The surface this binder covers on its target, a DUF4365 domain-containing protein from Planctomycetia, is a helix lying beside several strands and their loops. Aromatic and aliphatic side chains share it with charged and polar ones.

The target sequence: MTELHKLDSKNSRAPKQLGDFGEGLVTYTLIRKGFEVACVDHVGADLIAQREHSKIAVSVKTRMFRQGSVESRGVVFEFSHLNKLEHFAQRFDLDPVLALAVCMADDGTIHLFIMRVADIRLKLKAVKHGYRFQFSKKHLPNTIALPFVDYSCWSNEQIGQGLFDESRATAQS

The starting design, a minibinder of 66 residues: MSLELKAFIKLVSSGKRLSFKTDDPDTKQFVRNFLKNLISQLSKYPDDKEIREMLEFTIKVYKEVS

All structures and outcomes here come from comparing computer predictions of the complex, and none is measured. Each trial mutates the best design so far, which we call the baseline.

The first trial is F30L, in the binder's second helix. The starting design has no reliable placement on the target, so F30 has no contacts we can trust. The predicted effect on binding: essentially none. Swapping the aromatic ring for a smaller hydrophobic side chain leaves the placement unresolved, and the mutation is dropped.

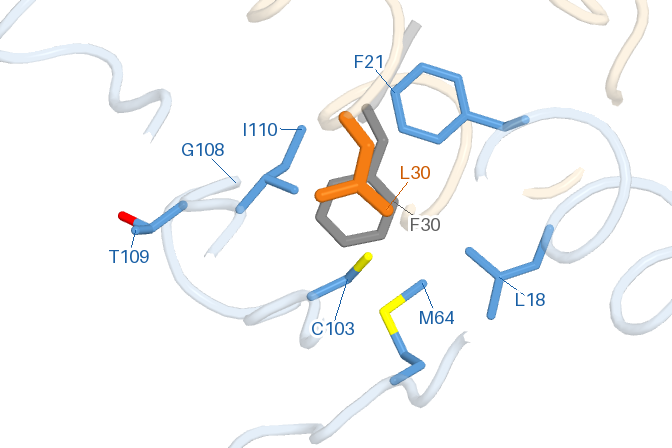
F30L near target L18, F21, M64, C103 and I110, with the old side chain in gray, the new one in orange and target residues in blue. Throughout, dashed lines are the polar contacts of just the one model drawn; the description keeps to bonds found in a majority of the models.

D26I replaces an acidic residue in the same helix, again one without known partners. In terms of binding, the variant is predicted to be on par with the baseline. The added hydrophobic surface does not settle the binder anywhere, so D26 stays.

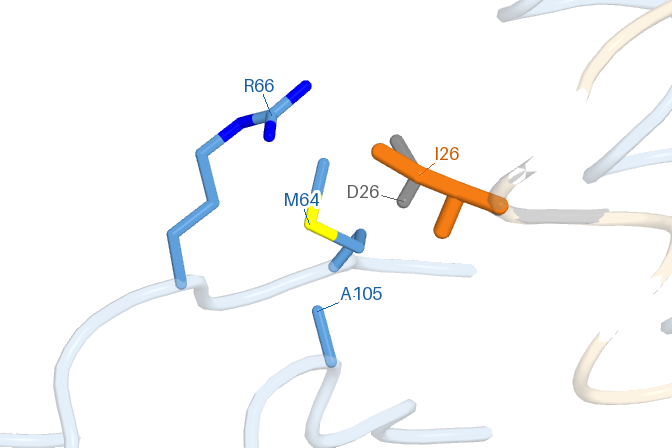
D26I with target M64, R66 and A105.

S40T adds a methyl group farther along the second helix, where the serine's contacts are equally uncertain. After this mutation, the binder is expected to hold on about as tightly as before. There is still no dependable pose, and the starting design remains the baseline.

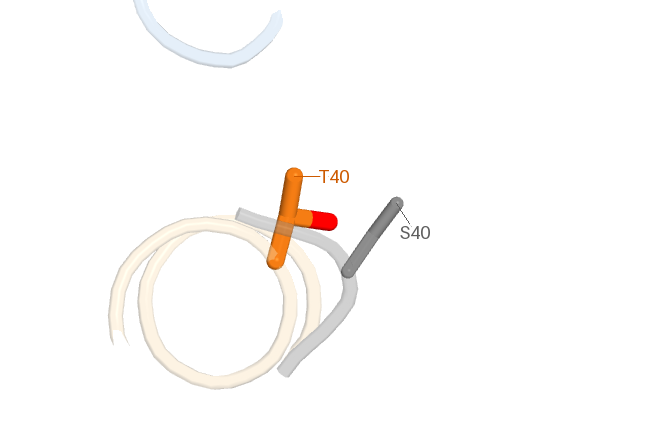
S40T, with the old binder laid onto the new pose and no target residue near enough to draw.

L11K puts a charge in the first helix, in place of a leucine with no assignable contacts. Binding-wise, the variant is predicted to be impaired, and it is discarded. Losing a leucine might disturb the binder's own packing, but with neither version reliably docked, contacts cannot explain the result.

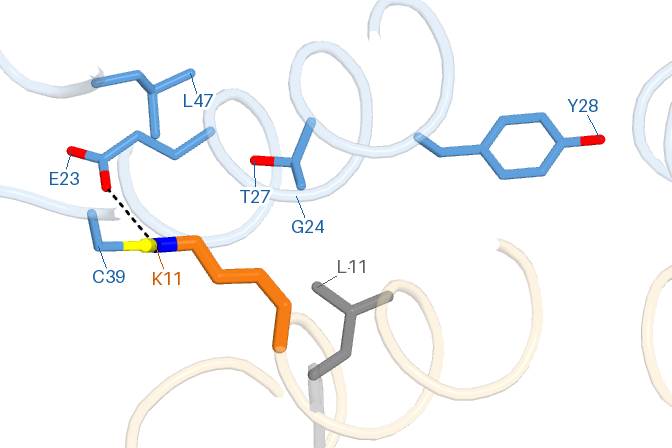
L11K with target E23, G24, T27 and Y28.

R17Y changes the loop after the first helix, where the arginine also has no established partner. With this mutation, the design ranks above the baseline in predicted binding and takes its place. The binder now adopts a definite pose, although Y17 makes no lasting contact with the target. The benefit is presumably indirect, perhaps through the shape of the loop.

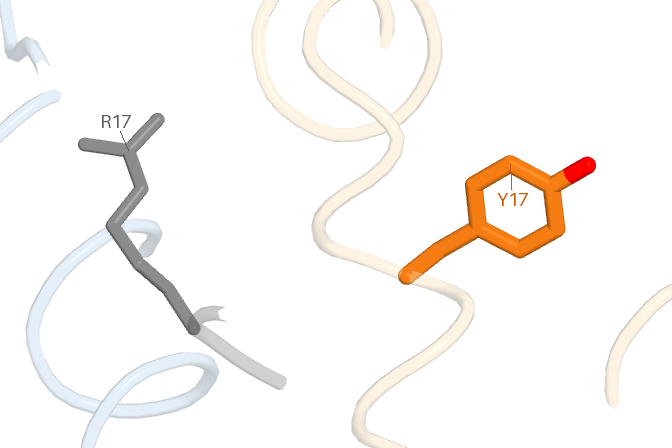
R17Y, with the old binder laid onto the new pose and no target residue within drawing range.

S40I returns to a serine that, in this pose, has no consistent contact with the target. In the model, the binder holds the target about as firmly with isoleucine. The larger side chain finds no partner either, which probably explains the indifference, and S40 is retained.

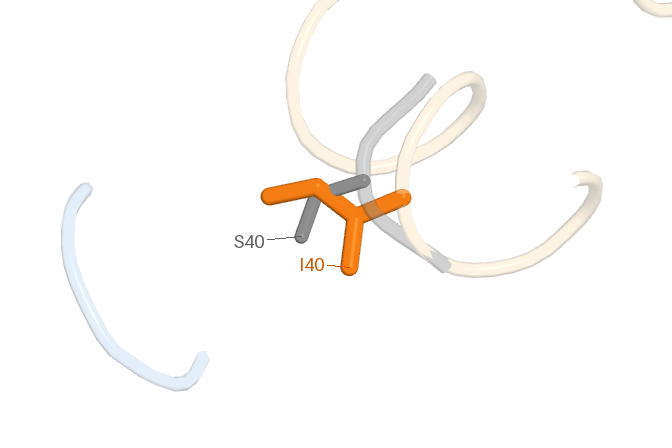
S40I, with no target residue close enough to show.

The next trial combines K6R, T22F and F34Y. Binder K6 grazes target I31, T22 hydrogen-bonds to and rests against target Q17, and F34 sits among target F21, L25, Y28 and W154. The predicted direction for binding: downward. The pose becomes uncertain, and all three are rejected. Phenylalanine cannot make the threonine's hydrogen bond, and tyrosine brings a hydroxyl into a largely hydrophobic site. Either could hurt, but the trial does not separate the mutations.

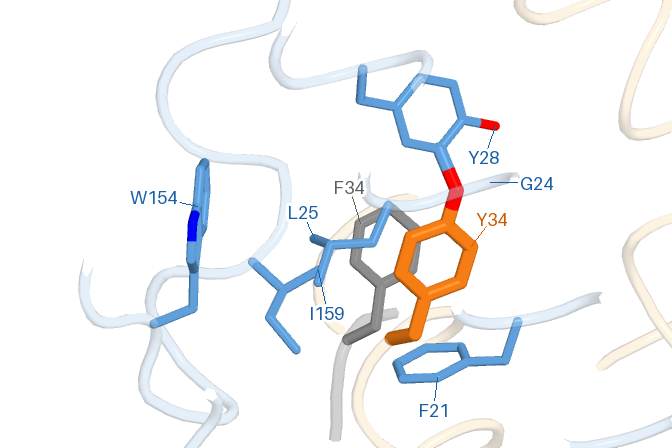
F34Y among target F21, L25, Y28 and W154.

A7L and D24I come together. The binder's small A7 lies against target Y28, I31 and R32, while its loop residue D24 touches target A14. As a binder, this variant is predicted to be far inferior to the baseline, and it is set aside. No reliable pose survives. Leucine may be too bulky for the alanine's space, or the loop may need its aspartate just ahead of the second helix.

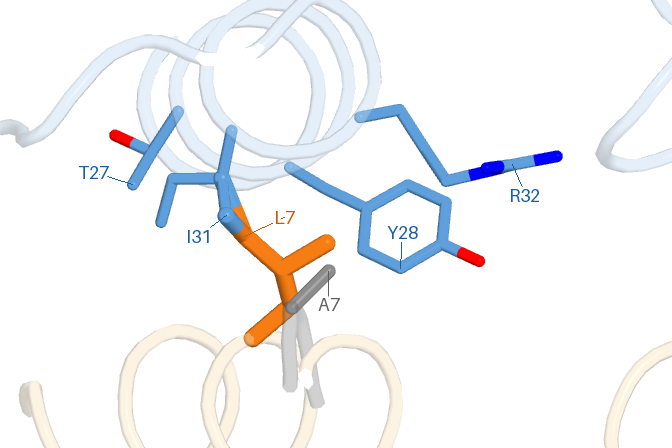
A7L beside target T27, Y28, I31 and R32.

F30V shrinks a ring that contacts target F21, M64, C103, M104, A105, G108 and I110. After this mutation, the binder is predicted to hold on more tightly, and V30 joins the baseline. Valine keeps those partners except M104 and A105. The pose shifts, bringing binder D26 against target A105 and letting binder Q29 hydrogen-bond to the backbone of target D106 and D107. A compact side chain probably lets the helix seat better. Leucine showed no such benefit, but it is larger than valine and was tried before the binder had a definite pose.

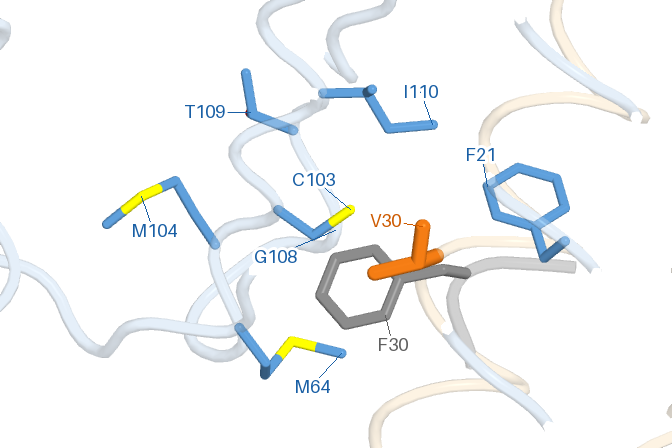
F30V with target F21, M64, C103, G108 and I110.

F20L and F34M remove two of the binder's aromatic rings. Both lean on target F21, and F34 also meets target L25, Y28 and W154. Modelled binding is severely impaired, so both phenylalanines stay. The variant loses its defined placement, suggesting that at least one ring supplies a shape its aliphatic replacement cannot match.

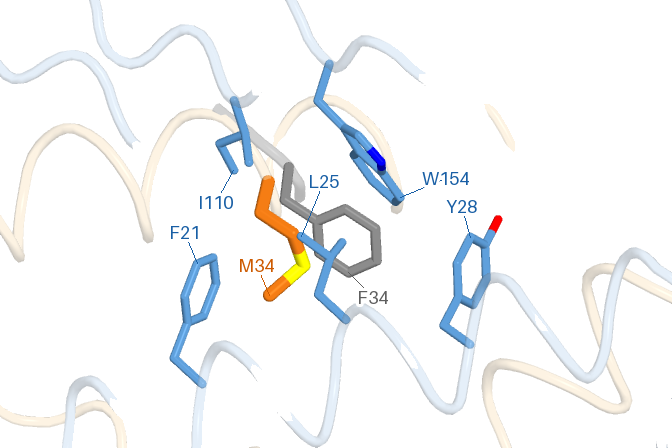
F34M with target F21, L25, Y28, I110 and W154.

N37D and I39V alter the second helix, where N37 rests on target W154 and I39 has no regular partner. With both, the design ranks alongside the baseline in predicted binding, and neither is kept. D37 adds a hydrogen bond to target W154, V39 reaches target L163, and in a shifted pose binder D24 forms a salt bridge with target R66. However, hydrogen bonds from binder D23 and Q29 disappear, so gains and losses may cancel.

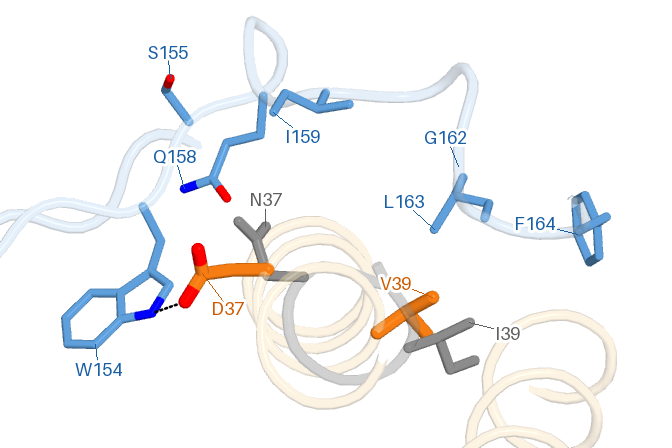
N37D and I39V near target W154, I159, L163 and F164.

K36E reverses the charge of a residue lying against target I159, while Y62F removes a hydroxyl from the third helix, at a position without stable target contact. The binder is expected to hold the target about as firmly, and the baseline stands. Although the pose moves, E36 still touches target I159 and F62 remains unengaged. That contact seems to care little about charge.

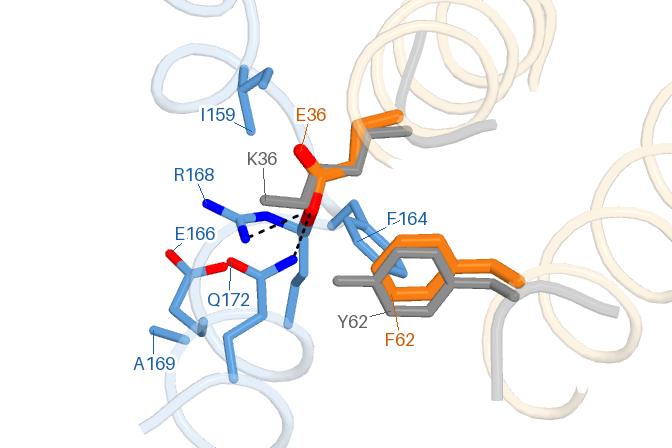
K36E and Y62F, with target I159, F164, E166 and R168.

S19M is paired with Q41N. The loop serine only brushes target Q17, D20, F21 and G24, and the glutamine just reaches target Y28. Computed binding moves upward, and both mutations are carried forward. M19 settles against target F21 and G24, while N41 has no persistent contact. Elsewhere, binder N33 gains contact with target N156, and binder Q29 loses its hydrogen bond to target D106. Glycine leaves a hollow on a helix surface that methionine could plausibly fill, though this trial alone cannot assign the credit.

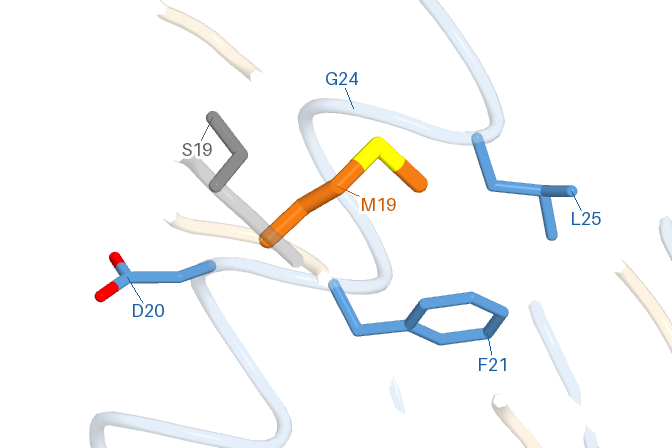
S19M beside target D20, F21, G24 and L25.

A7K, M19L and V31L all change residues facing the target helix: A7 touches its Y28, I31 and R32, M19 its F21 and G24, and V31 its F21. In terms of predicted binding, the result is far inferior to the baseline and is discarded. The binder no longer docks convincingly. Lysine near target R32 could be repelled, and either leucine could fit poorly around target F21, but no single culprit is isolated.

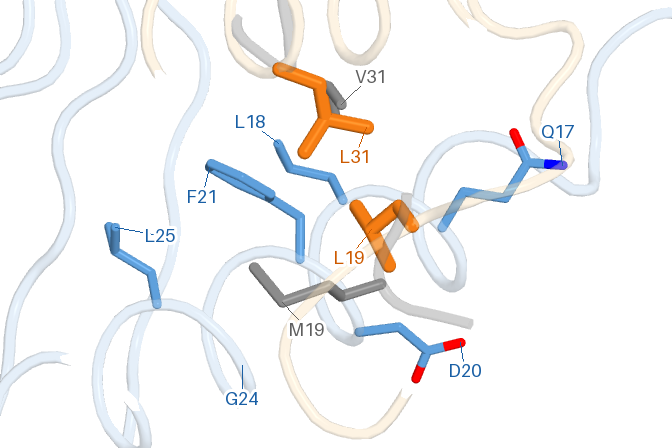
M19L and V31L, laid onto the earlier design's pose, with target L18, F21, G24 and L25.

S2A, D23E and K44R are tried together. Binder S2 has no steady partner, K44 skims target F164, and D23 makes a salt bridge with target R13 plus side-chain and backbone hydrogen bonds to target Q17. After these mutations, the modelled grip is tighter, and all three enter the baseline. E23 keeps the salt bridge and backbone bond, A2 remains unengaged, and R44 skims target F164 and D165. The pose shifts so that binder E4 and F8 meet target I31 and binder L5 meets target R32, while binder A7 and K10 lose contacts. The longer glutamate may allow this repositioning, although it is not tested alone.

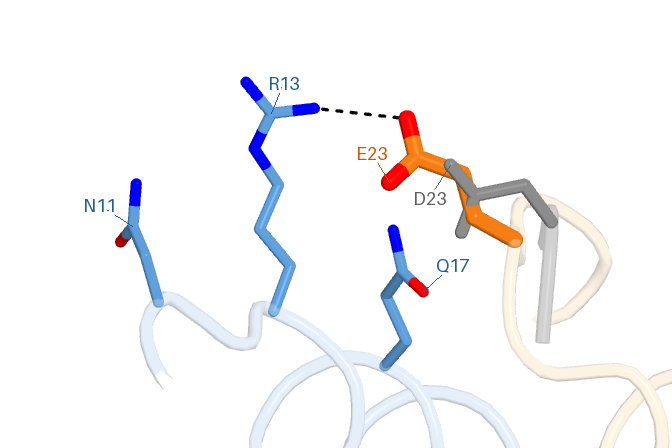
D23E with target N11, R13 and Q17.

V30F restores the original ring where valine now nestles against target F21, C103, G108 and I110. Binding-wise, the variant is predicted to be greatly impaired, and V30 stays. Phenylalanine touches more of the target, adding L18, M64, M104 and A105, but binder D26, T27 and Q29 lose their respective contacts with target A105, L18 and D107. The ring appears to prop its neighbors away, so more contact at one position can mean a poorer interface overall.

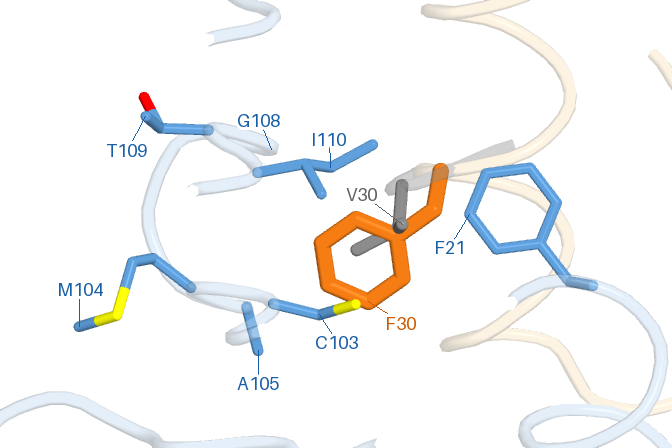
V30F with target F21, C103, M104, A105 and I110.

R44K undoes another mutation, at an arginine in glancing contact with target F164 and D165. With lysine, predicted binding ranks level with the baseline, which keeps R44. K44 has no lasting contact, and binder V30 picks up target M64. This suggests that the earlier three-mutation gain owes more to S2A, D23E or both than to K44R.

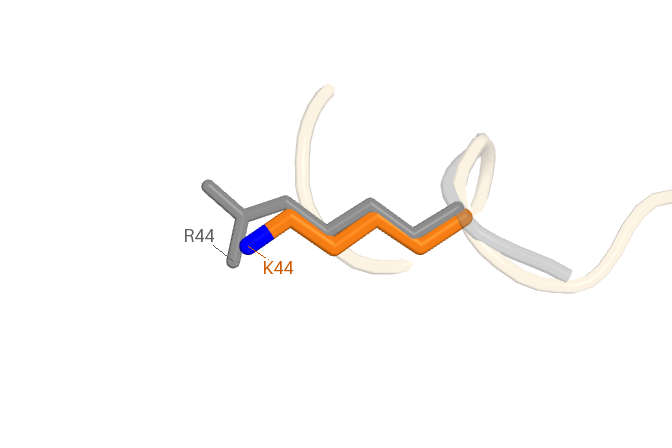
R44K, with the old binder laid onto the new pose and no target residue close enough to appear.

M19S takes away the methionine covering target F21 and G24. With serine back, the binder is predicted to hold the target far less firmly, so M19 is retained. S19 merely grazes target Q17, and the pose shifts, with binder E4, L5 and F8 losing contacts as L3, K6 and A7 gain them. This single mutation supports the idea that methionine anchors the loop and helps position the first helix.

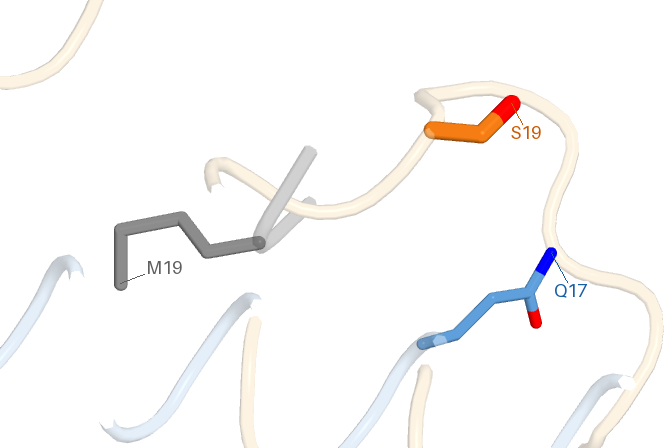
M19S and target Q17, with the old binder laid onto the new pose.

F8I replaces a first-helix ring that lies against target Y28 and I31. The expected direction for binding: downward, so F8 stays. I8 only just reaches target Y28, and the pose moves. Binder E4 gains a salt bridge with target R32, but binder L5 loses its contact there, and binder N41 loses the hydrogen bond it makes to target Y28 in the baseline. The shorter, branched side chain probably cannot span the surface that the ring covers.

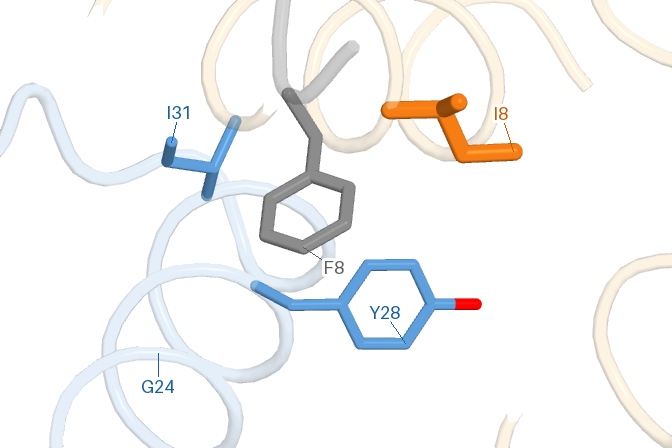
F8I with target G24, Y28 and I31.

The best design overall carries S2A, R17Y, S19M, D23E, F30V, Q41N and K44R. It has a confidently modelled interface and is predicted to bind far better than the start.

Its sequence: MALELKAFIKLVSSGKYLMFKTEDPDTKQVVRNFLKNLISNLSRYPDDKEIREMLEFTIKVYKEVS

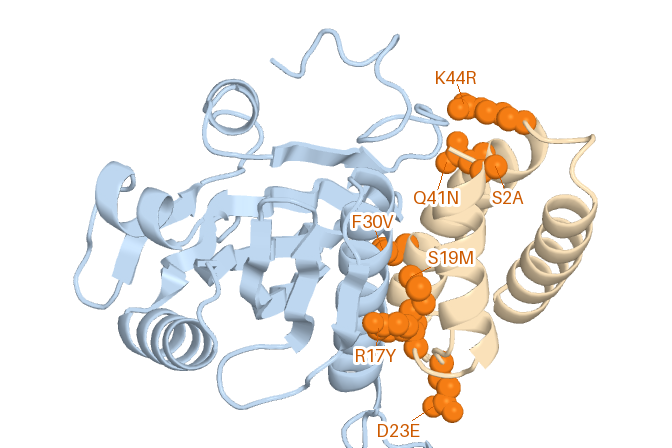
The final complex, with the target in pale blue, the binder in pale orange and side chains that differ from the start as orange spheres.

For this target, the predictions favor hydrophobic side chains of well-matched size around target F21. The clearest preferences, each backed by a single reversal, are methionine at binder position 19, reaching over target F21 and G24, and compact valine at position 30, against target F21, C103, G108 and I110. Phenylalanine is preferred over isoleucine at position 8, on target Y28 and I31. Binder V31 and F34 complete the hydrophobic center, though they are changed only alongside other residues. Tyrosine at position 17 helps too, apparently indirectly.

Around that center, the favored design is polar. Binder E23 and D26 form salt bridges with target R13 and R66, respectively. Hydrogen bonds join binder T22 to target Q17, binder N33 to the backbone of target D107 and G108, binder K36 to target N156, and binder N41 to target Y28. These bonds are not tested individually, and the substitutions tried at binder positions 36, 37, 39, 40 and 62, like the reversal at 44, make little predicted difference.

The predictions argue against a bulky ring at binder position 30, serine at 19, isoleucine at 8 and, in the starting design, lysine at 11. With less certainty about the individual causes, they also disfavor combinations that enlarge binder A7 or replace F34.